User: The target is an archaeal NADPH-dependent FMN reductase-like domain-containing protein.

Target sequence: MHFLLLIGSTRDGRKTVHAAEFLEEKLKEAGHQPEIFDLKEKEIPFLNNRTYSDEGEAPENAKLLSEKIRETDCLVIITPEYNHSIPGVLKNALDHLYPEYDNKPFSYITTSAGGFGGVRGLSHLHDITLAVNGKPGPNLPISGIRDVFSADGELQDESYRSRVEDYIKDVEEHVEELN

Starting minibinder sequence: MSPREERRLRFERAQLEEFLRDIVSALEQGNRGITEEEVRRLVRALTPDPALVDEFFERAVREMRRYR

The two are predicted to dock like this:
Amino acid sequence: MHFLLLIGSTRDGRKTVHAAEFLEEKLKEAGHQPEIFDLKEKEIPFLNNRTYSDEGEAPENAKLLSEKIRETDCLVIITPEYNHSIPGVLKNALDHLYPEYDNKPFSYITTSAGGFGGVRGLSHLHDITLAVNGKPGPNLPISGIRDVFSADGELQDESYRSRVEDYIKDVEEHVEELN
Amino acid sequence: MSPREERRLRFERAQLEEFLRDIVSALEQGNRGITEEEVRRLVRALTPDPALVDEFFERAVREMRRYR
Repeated sequence: MHFLLLIGSTRDGRKTVHAAEFLEEKLKEAGHQPEIFDLKEKEIPFLNNRTYSDEGEAPENAKLLSEKIRETDCLVIITPEYNHSIPGVLKNALDHLYPEYDNKPFSYITTSAGGFGGVRGLSHLHDITLAVNGKPGPNLPISGIRDVFSADGELQDESYRSRVEDYIKDVEEHVEELN
Repeated sequence: MSPREERRLRFERAQLEEFLRDIVSALEQGNRGITEEEVRRLVRALTPDPALVDEFFERAVREMRRYR
């Protein structure tokens, strides 16, 4: 299956990228086709129109995101929690699209520097997913993200190896049940 | 109950146990920022199963009351 891994953080020194890269590695090992869409690299300007895509009006990276979401079997949102919610850059990217989400399988990895593993941001993502008729799936919360991955992205908390493997199985079943 | 459903419940229960430990850890550190209303909302984000919501909400509230 194809998985689109949307990284919702753009801050320097972000650790969420390591969670995304580890998931990508494990999805490849499981025989899937993961693809990272990194909003730090593929910048999307603030939405300033009330209407969705006329091809001549949408920003290039919003059109690219639209294409990738239409094509993927599952949208995986990988994001830290900022101020009890999701990062503004992620909300903006999501706001550029609408029909692409219809019946789209969603899943999530939410992260935090402290406790709670980004579950408050997850609550907001569930509401967003339901409002656009996406199909919410499994979440993997990661508390203490700085202790889970090294600065170079090496897994330091080995408990997450099996937790990511179990998460992948649940996401596979989520997508299969929606077929 | 199918084997797939059983794994989902175990996965959700494990996450709910971690959430409860995070509540206890925050309370031990003197953090009073989380409310019972917020706890219920967050437990519902971690599971759609009403029985798990009721169980873990009740356990979390019990812990919160011990530290007040």

Expert: All structures and changes in binding discussed here are computed, and none is confirmed by measurement.

User: How would Arg4Ser and Glu18Asp, both in the binder's first helix, change its engagement with the target?

Expert: They are predicted to strengthen it. Arg4 forms salt bridges with the target's Glu173 and Glu176, whereas Ser4 only grazes Glu173. The shorter Asp18 keeps Glu18's salt bridge to the target's Arg163. These contacts don't explain the gain, and neither mutation can be credited alone. This variant becomes the reference, the design that new mutations are made in and compared with.

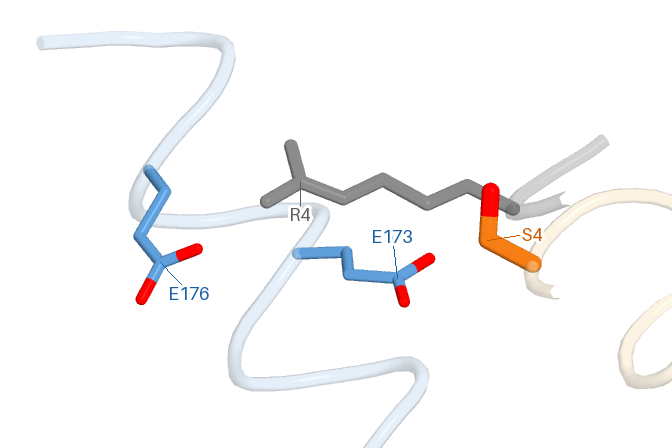
Arg4Ser beside the target's Glu173 and Glu176, with the old side chain in gray, the new one in orange and target residues in blue. In every panel, a dashed line is a polar contact in that particular model; the text goes by what most predictions agree on, which may be fewer bonds.

User: Any binding penalty from Asp22Gln?

Expert: Yes, a penalty is predicted. Asp22, in the first helix, lies against the target's Gly115 and Phe116 and hydrogen-bonds to the Phe116 backbone and Ser143. With glutamine, the binder has no reliable placement. A short carboxylate probably suits this loop better than a longer, neutral amide. Asp22 stays.

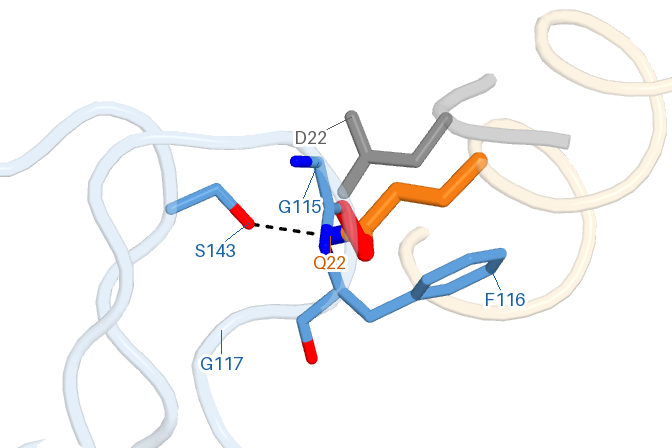
Asp22Gln with the target's Gly115, Phe116, Gly117 and Ser143.

User: Tell me whether Arg41His, in the second helix, improves affinity.

Expert: No, predicted affinity drops. Arg41 only brushes the target's Ser123, and the histidine variant's position on the target is uncertain. So light a contact doesn't explain the loss, though arginine's reach or charge may matter. The reference keeps Arg41.

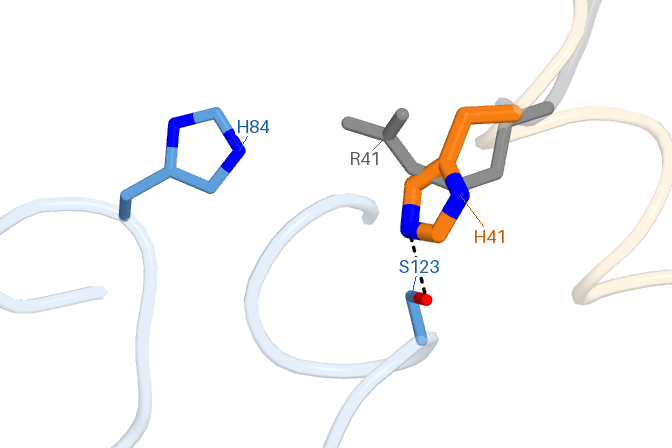
Arg41His with the target's His84 and Ser123.

User: Say what Glu38His does to the interaction.

Expert: It loosens the modelled interaction greatly. Glu38, in the second helix, hydrogen-bonds to the target's His84 and forms a salt bridge with its Arg120. The variant has no dependable bound arrangement. Histidine lacks the negative charge that complements Arg120, a likely reason for the loss. Glu38 stays.

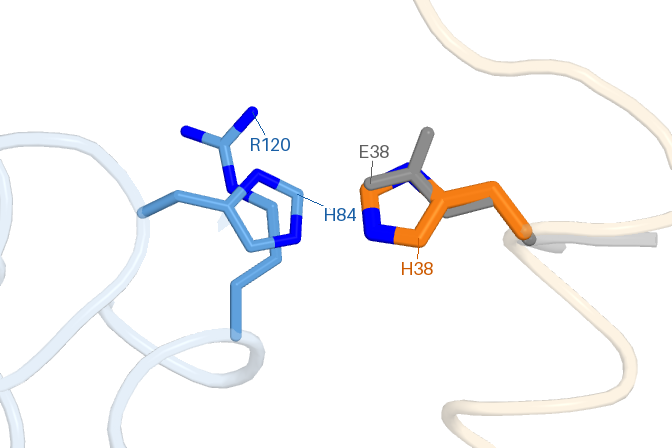
Glu38His with the target's His84 and Arg120.

User: How would Arg8Asn with Gln15Met change engagement?

Expert: The pair is predicted to weaken it sharply. In the first helix, Arg8 pairs with the target's Glu173 and Glu177, while Gln15 hydrogen-bonds to the backbone of its Asn139 and rests on Pro141. The variant can't be placed with confidence. Asparagine removes a positive charge and methionine removes a hydrogen-bonding amide, so either could be responsible. Neither is kept.

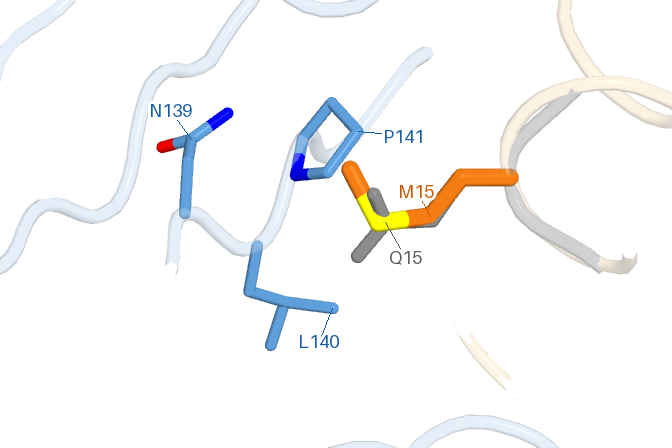
Gln15Met with the target's Asn139, Leu140 and Pro141, the variant laid onto the reference's pose.

User: Any penalty from combining Asp18Asn, Phe19Glu and Ala26Thr?

Expert: Yes, a large predicted one. Along the first helix, Asp18 pairs with the target's Arg163, Phe19 lies against its Phe116, and Ala26 just reaches that same ring. No trustworthy complex emerges for the variant. Neutralizing a salt bridge and putting a charge beside an aromatic ring are both plausible costs, but the mutations' effects can't be separated. All three are dropped.

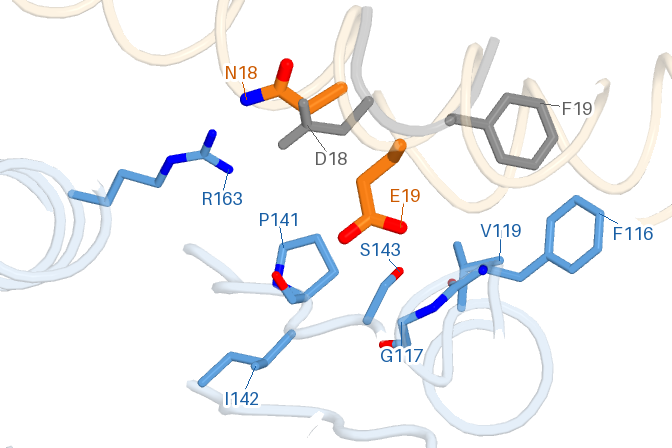
Phe19Glu and Asp18Asn with target residues including Phe116, Val119 and Arg163, the variant laid onto the reference's pose.

User: Does Ala45Val improve affinity?

Expert: Yes, computed affinity improves. Ala45, in the second helix, touches the target's Leu122, and valine extends that contact to Val119 and Ser123. The binder's Arg41 also gains a hydrogen bond to Ser123. The branched, nonpolar side chain seems to fill space along this target helix that alanine leaves open. Val45 joins the reference.

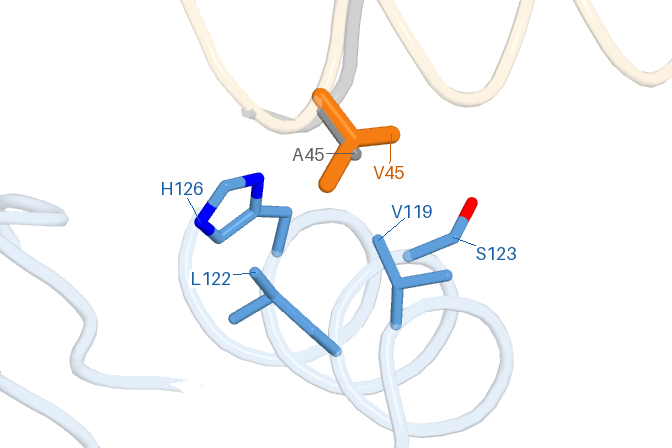
Ala45Val with the target's Val119, Leu122, Ser123 and His126.

User: Say what Gln15Tyr, Ala26Val and Leu46Trp together do to the interaction.

Expert: They loosen it considerably in the prediction. Gln15 meets the target's Asn139 backbone and Pro141, Ala26 skims its Phe116, and Leu46, in the second helix, sits against its Val119. How the variant would dock is unclear. Every replacement is bulkier, so crowding is a reasonable guess, though no single mutation can be blamed. The reference is unchanged.

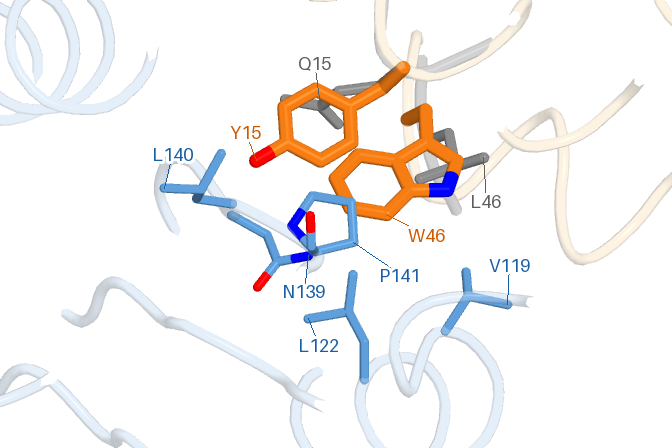
Gln15Tyr and Leu46Trp with the target's Val119, Leu122, Asn139, Leu140 and Pro141, the variant laid onto the reference's pose.

User: How would Gln15Val change engagement?

Expert: It strengthens predicted engagement. Valine gives up glutamine's hydrogen bond to the target's Asn139 backbone but still rests on Pro141. Elsewhere, the binder's Arg8 gains contact with the target's Asp170, and Phe11 with Asp166. The binder's Val45 loses touch with Val119, while its backbone now hydrogen-bonds to Asn139. A shorter side chain may let the helices settle better against the target's strand. Val15 is carried forward.

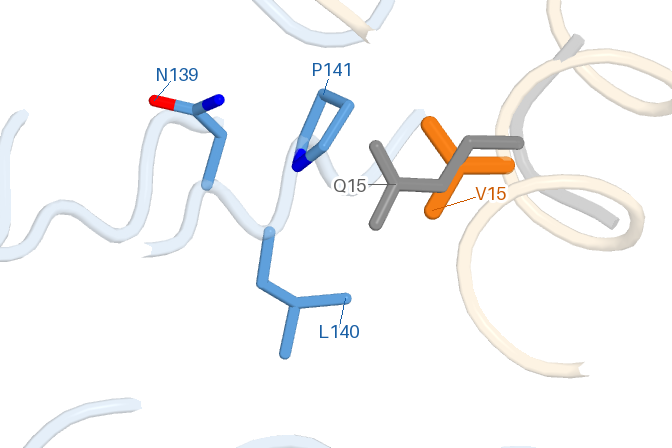
Gln15Val with the target's Asn139, Leu140 and Pro141.

User: Any binding penalty from Leu46Phe?

Expert: Yes, a heavy one is expected. Leu46 now nestles against the target's Val119 and Pro141, and with phenylalanine there is no convincing bound pose. Both side chains are hydrophobic, so the trouble is probably the ring's size and rigid shape, which would also fit the earlier variant containing Trp46. Leu46 stays.

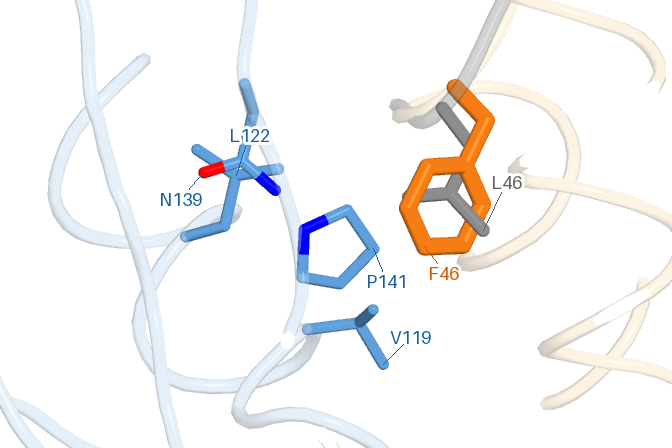
Leu46Phe with the target's Val119, Leu122, Asn139 and Pro141.

User: Tell me whether Val15Asn improves affinity.

Expert: Yes, predicted affinity rises. Asparagine keeps valine's contact with the target's Pro141 and adds hydrogen bonds to the Asn139 backbone and Arg163. The binder's Ala14 also comes against Arg163, and its Val45 regains Val119 while losing the backbone bond to Asn139. Asparagine seems to combine a compact size with glutamine's capacity for hydrogen bonding. Asn15 enters the reference.

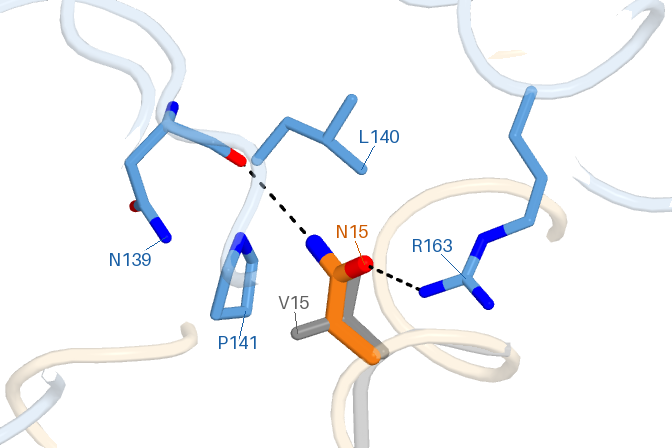
Val15Asn with the target's Asn139, Leu140, Pro141 and Arg163.

User: Say what Asn15Trp does to the interaction.

Expert: It loosens the computed interaction markedly. Tryptophan lies across the target's Asn139, Leu140 and Pro141 but makes none of asparagine's hydrogen bonds. Other binder residues lose contacts too: Ser4 its hydrogen bond to Glu173, Phe11 its contact with Asn139, and Ala14 its contact with Arg163. Since valine does well without hydrogen bonds, bulk is the likelier problem. Asn15 stays.

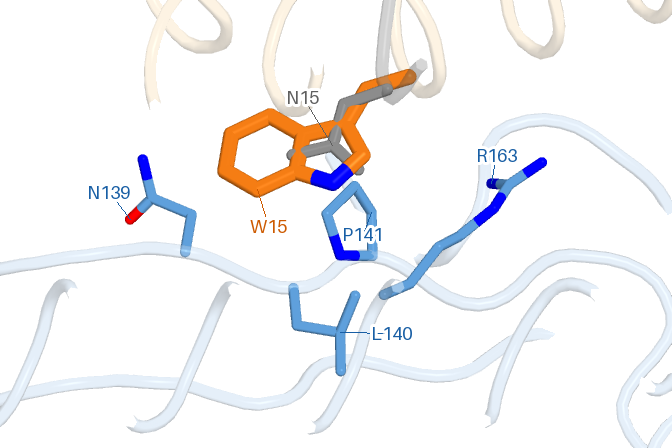
Asn15Trp with the target's Asn139, Leu140, Pro141 and Arg163.

User: How would Arg7Tyr change engagement?

Expert: It is predicted to weaken it severely. Arg7, in the first helix, runs along the target's Asp166 and Lys169 and forms salt bridges with Asp170 and Glu173. Tyrosine keeps only the Lys169 contact. This face of the target helix is largely acidic, and a neutral ring appears to be a poor substitute for a long, positive side chain. Arg7 stays.

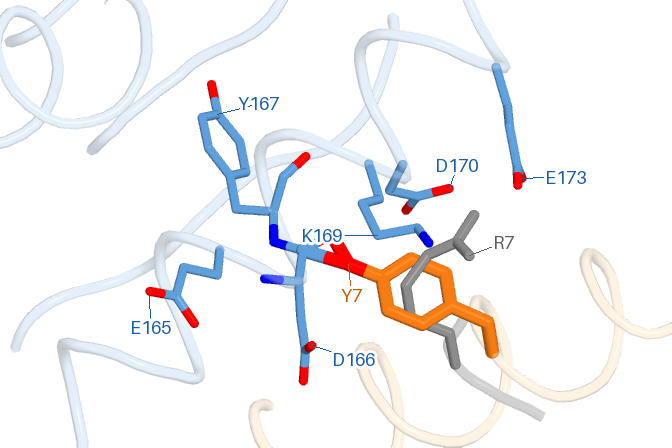
Arg7Tyr with target residues including Asp166, Lys169, Asp170 and Glu173.

User: Any penalty from Ile23Val?

Expert: None is predicted, and no real bonus either. In the first helix, isoleucine and valine both rest against the target's Phe116, so isoleucine's extra carbon seems to add little. With no clear gain, the reference keeps Ile23.

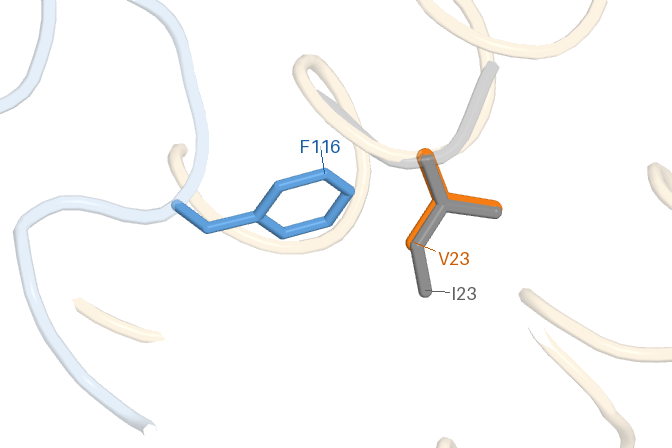
Ile23Val with the target's Phe116.

User: Do Glu5Lys, Phe11His and Asn31Asp together improve affinity?

Expert: Yes, modelled affinity improves. Position 5, in the first helix, and position 31, in the loop after it, make no lasting target contact before or after. Phe11 touches the target's Asn139, Leu140, Asp166 and Tyr167. Histidine loses Asp166, stays against Leu140 and Tyr167, and hydrogen-bonds to the Asn139 backbone. The binder's Asn15 gains a further hydrogen bond to Asn139 and its Glu38 settles against Arg120, while Ser4 loses its bond to Glu173 and Val45 its contact with Val119.

A polar ring plausibly suits a site that offers both nonpolar side chains and open backbone, but the two charge changes could also contribute. All three mutations are carried forward.

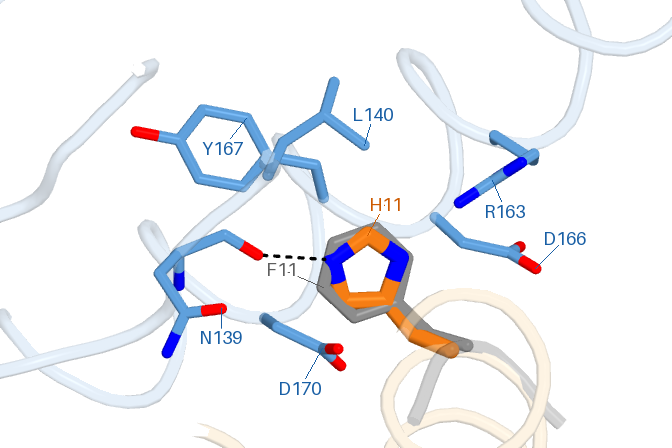
Phe11His with target residues including Asn139, Leu140, Asp166 and Tyr167.

User: Say what Arg7Trp with Arg8His does to the interaction.

Expert: The pair loosens the predicted interaction. Arg7 forms salt bridges with the target's Asp170 and Glu173, and Arg8 with Glu173. Trp7 still lies along Asp166 and Lys169, and both new residues touch and hydrogen-bond to Asp170, but the salt bridges are gone. As with Tyr7, lost positive charge is a likely cause, although each mutation's share is unknown. Both arginines stay.

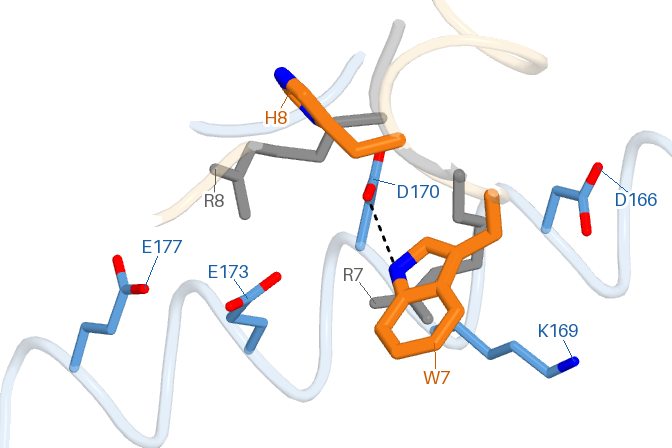
Arg7Trp and Arg8His with the target's Asp166, Lys169, Asp170, Glu173 and Glu177.

User: How would Ile34Val with Leu46Ile change engagement?

Expert: They leave predicted engagement about the same. In the binder's loop, either residue at position 34 only grazes the target's Phe116 and Arg120. Ile46 keeps leucine's contact with Val119, loses Pro141, and hydrogen-bonds through its backbone to Asn139. Position 46 seems to accept an aliphatic residue of similar size more readily than a ring. Neither mutation is adopted.

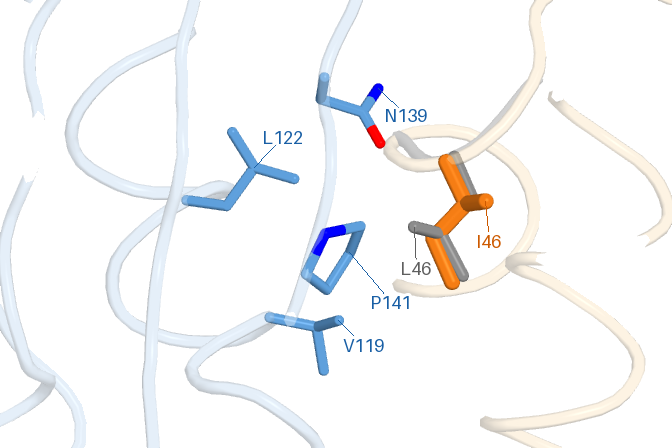
Leu46Ile with the target's Val119, Leu122, Asn139 and Pro141.

User: Any binding penalty from Leu42Tyr?

Expert: The prediction shows no real penalty or bonus. Leu42, in the second helix, lies against the target's Val119 and Arg120. Tyrosine keeps both, reaches Ser123 and hydrogen-bonds to His84, and the binder's Val45 backbone gains a bond to Asn139. However, the binder's Glu38 loses its packing and salt bridge with Arg120, so gains and losses may cancel. Leu42 stays.

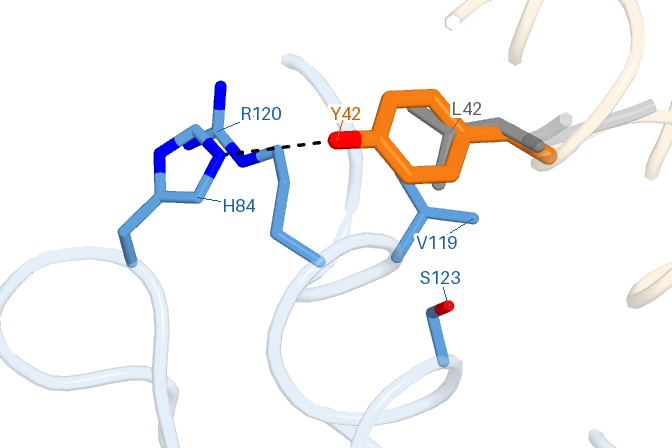
Leu42Tyr with the target's His84, Val119, Arg120 and Ser123.

User: Which design is best overall?

Expert: The current reference, which carries Arg4Ser, Glu5Lys, Phe11His, Gln15Asn, Glu18Asp, Asn31Asp and Ala45Val. It is predicted to bind far better than the starting design, and its interface is modelled with confidence.

Final sequence: MSPSKERRLRHERANLEDFLRDIVSALEQGDRGITEEEVRRLVRVLTPDPALVDEFFERAVREMRRYR

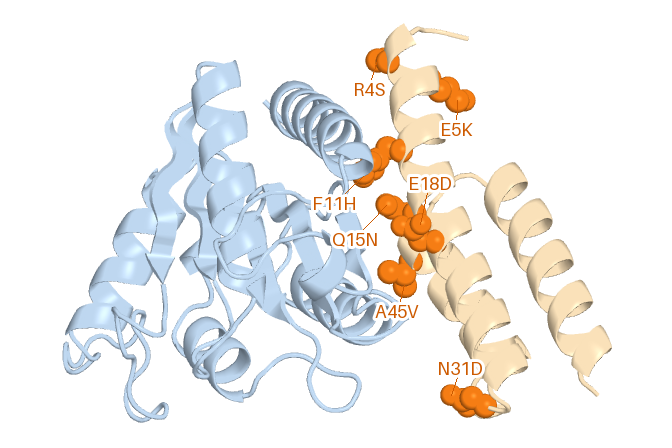
The final complex, with the target in pale blue, the binder in pale orange and side chains that differ from the start as orange spheres.

User: What does this target want from a binder?

Expert: The predictions favor matched charges and compact side chains around a nonpolar patch.

On the binder's first helix, they favor arginines at 7 and 8, facing the target's Asp170 and Glu173, while Arg10 pairs with Asp166. Position 15 does best with a short residue, especially asparagine, which reaches the target's Asn139 and Arg163. His11 also bonds to the Asn139 backbone, though its benefit is not isolated. Asp18 pairs with the target's Arg163, and Asp22 is favored against the Phe116 backbone and Ser143. The binder's Phe19, Ile23 and Ala26 cover the Phe116 side chain, with valine also tolerated at 23.

On the second helix, the predictions favor Glu38 opposite the target's Arg120, Arg41 near Ser123, and nonpolar residues at 42, 45 and 46 over Val119, Leu122 and Pro141. Valine is preferred to alanine at 45, and position 42 has room for tyrosine.

They argue against large rings at 15 and 46, aromatic replacements for Arg7, glutamine at 22, and histidine at 38 or 41.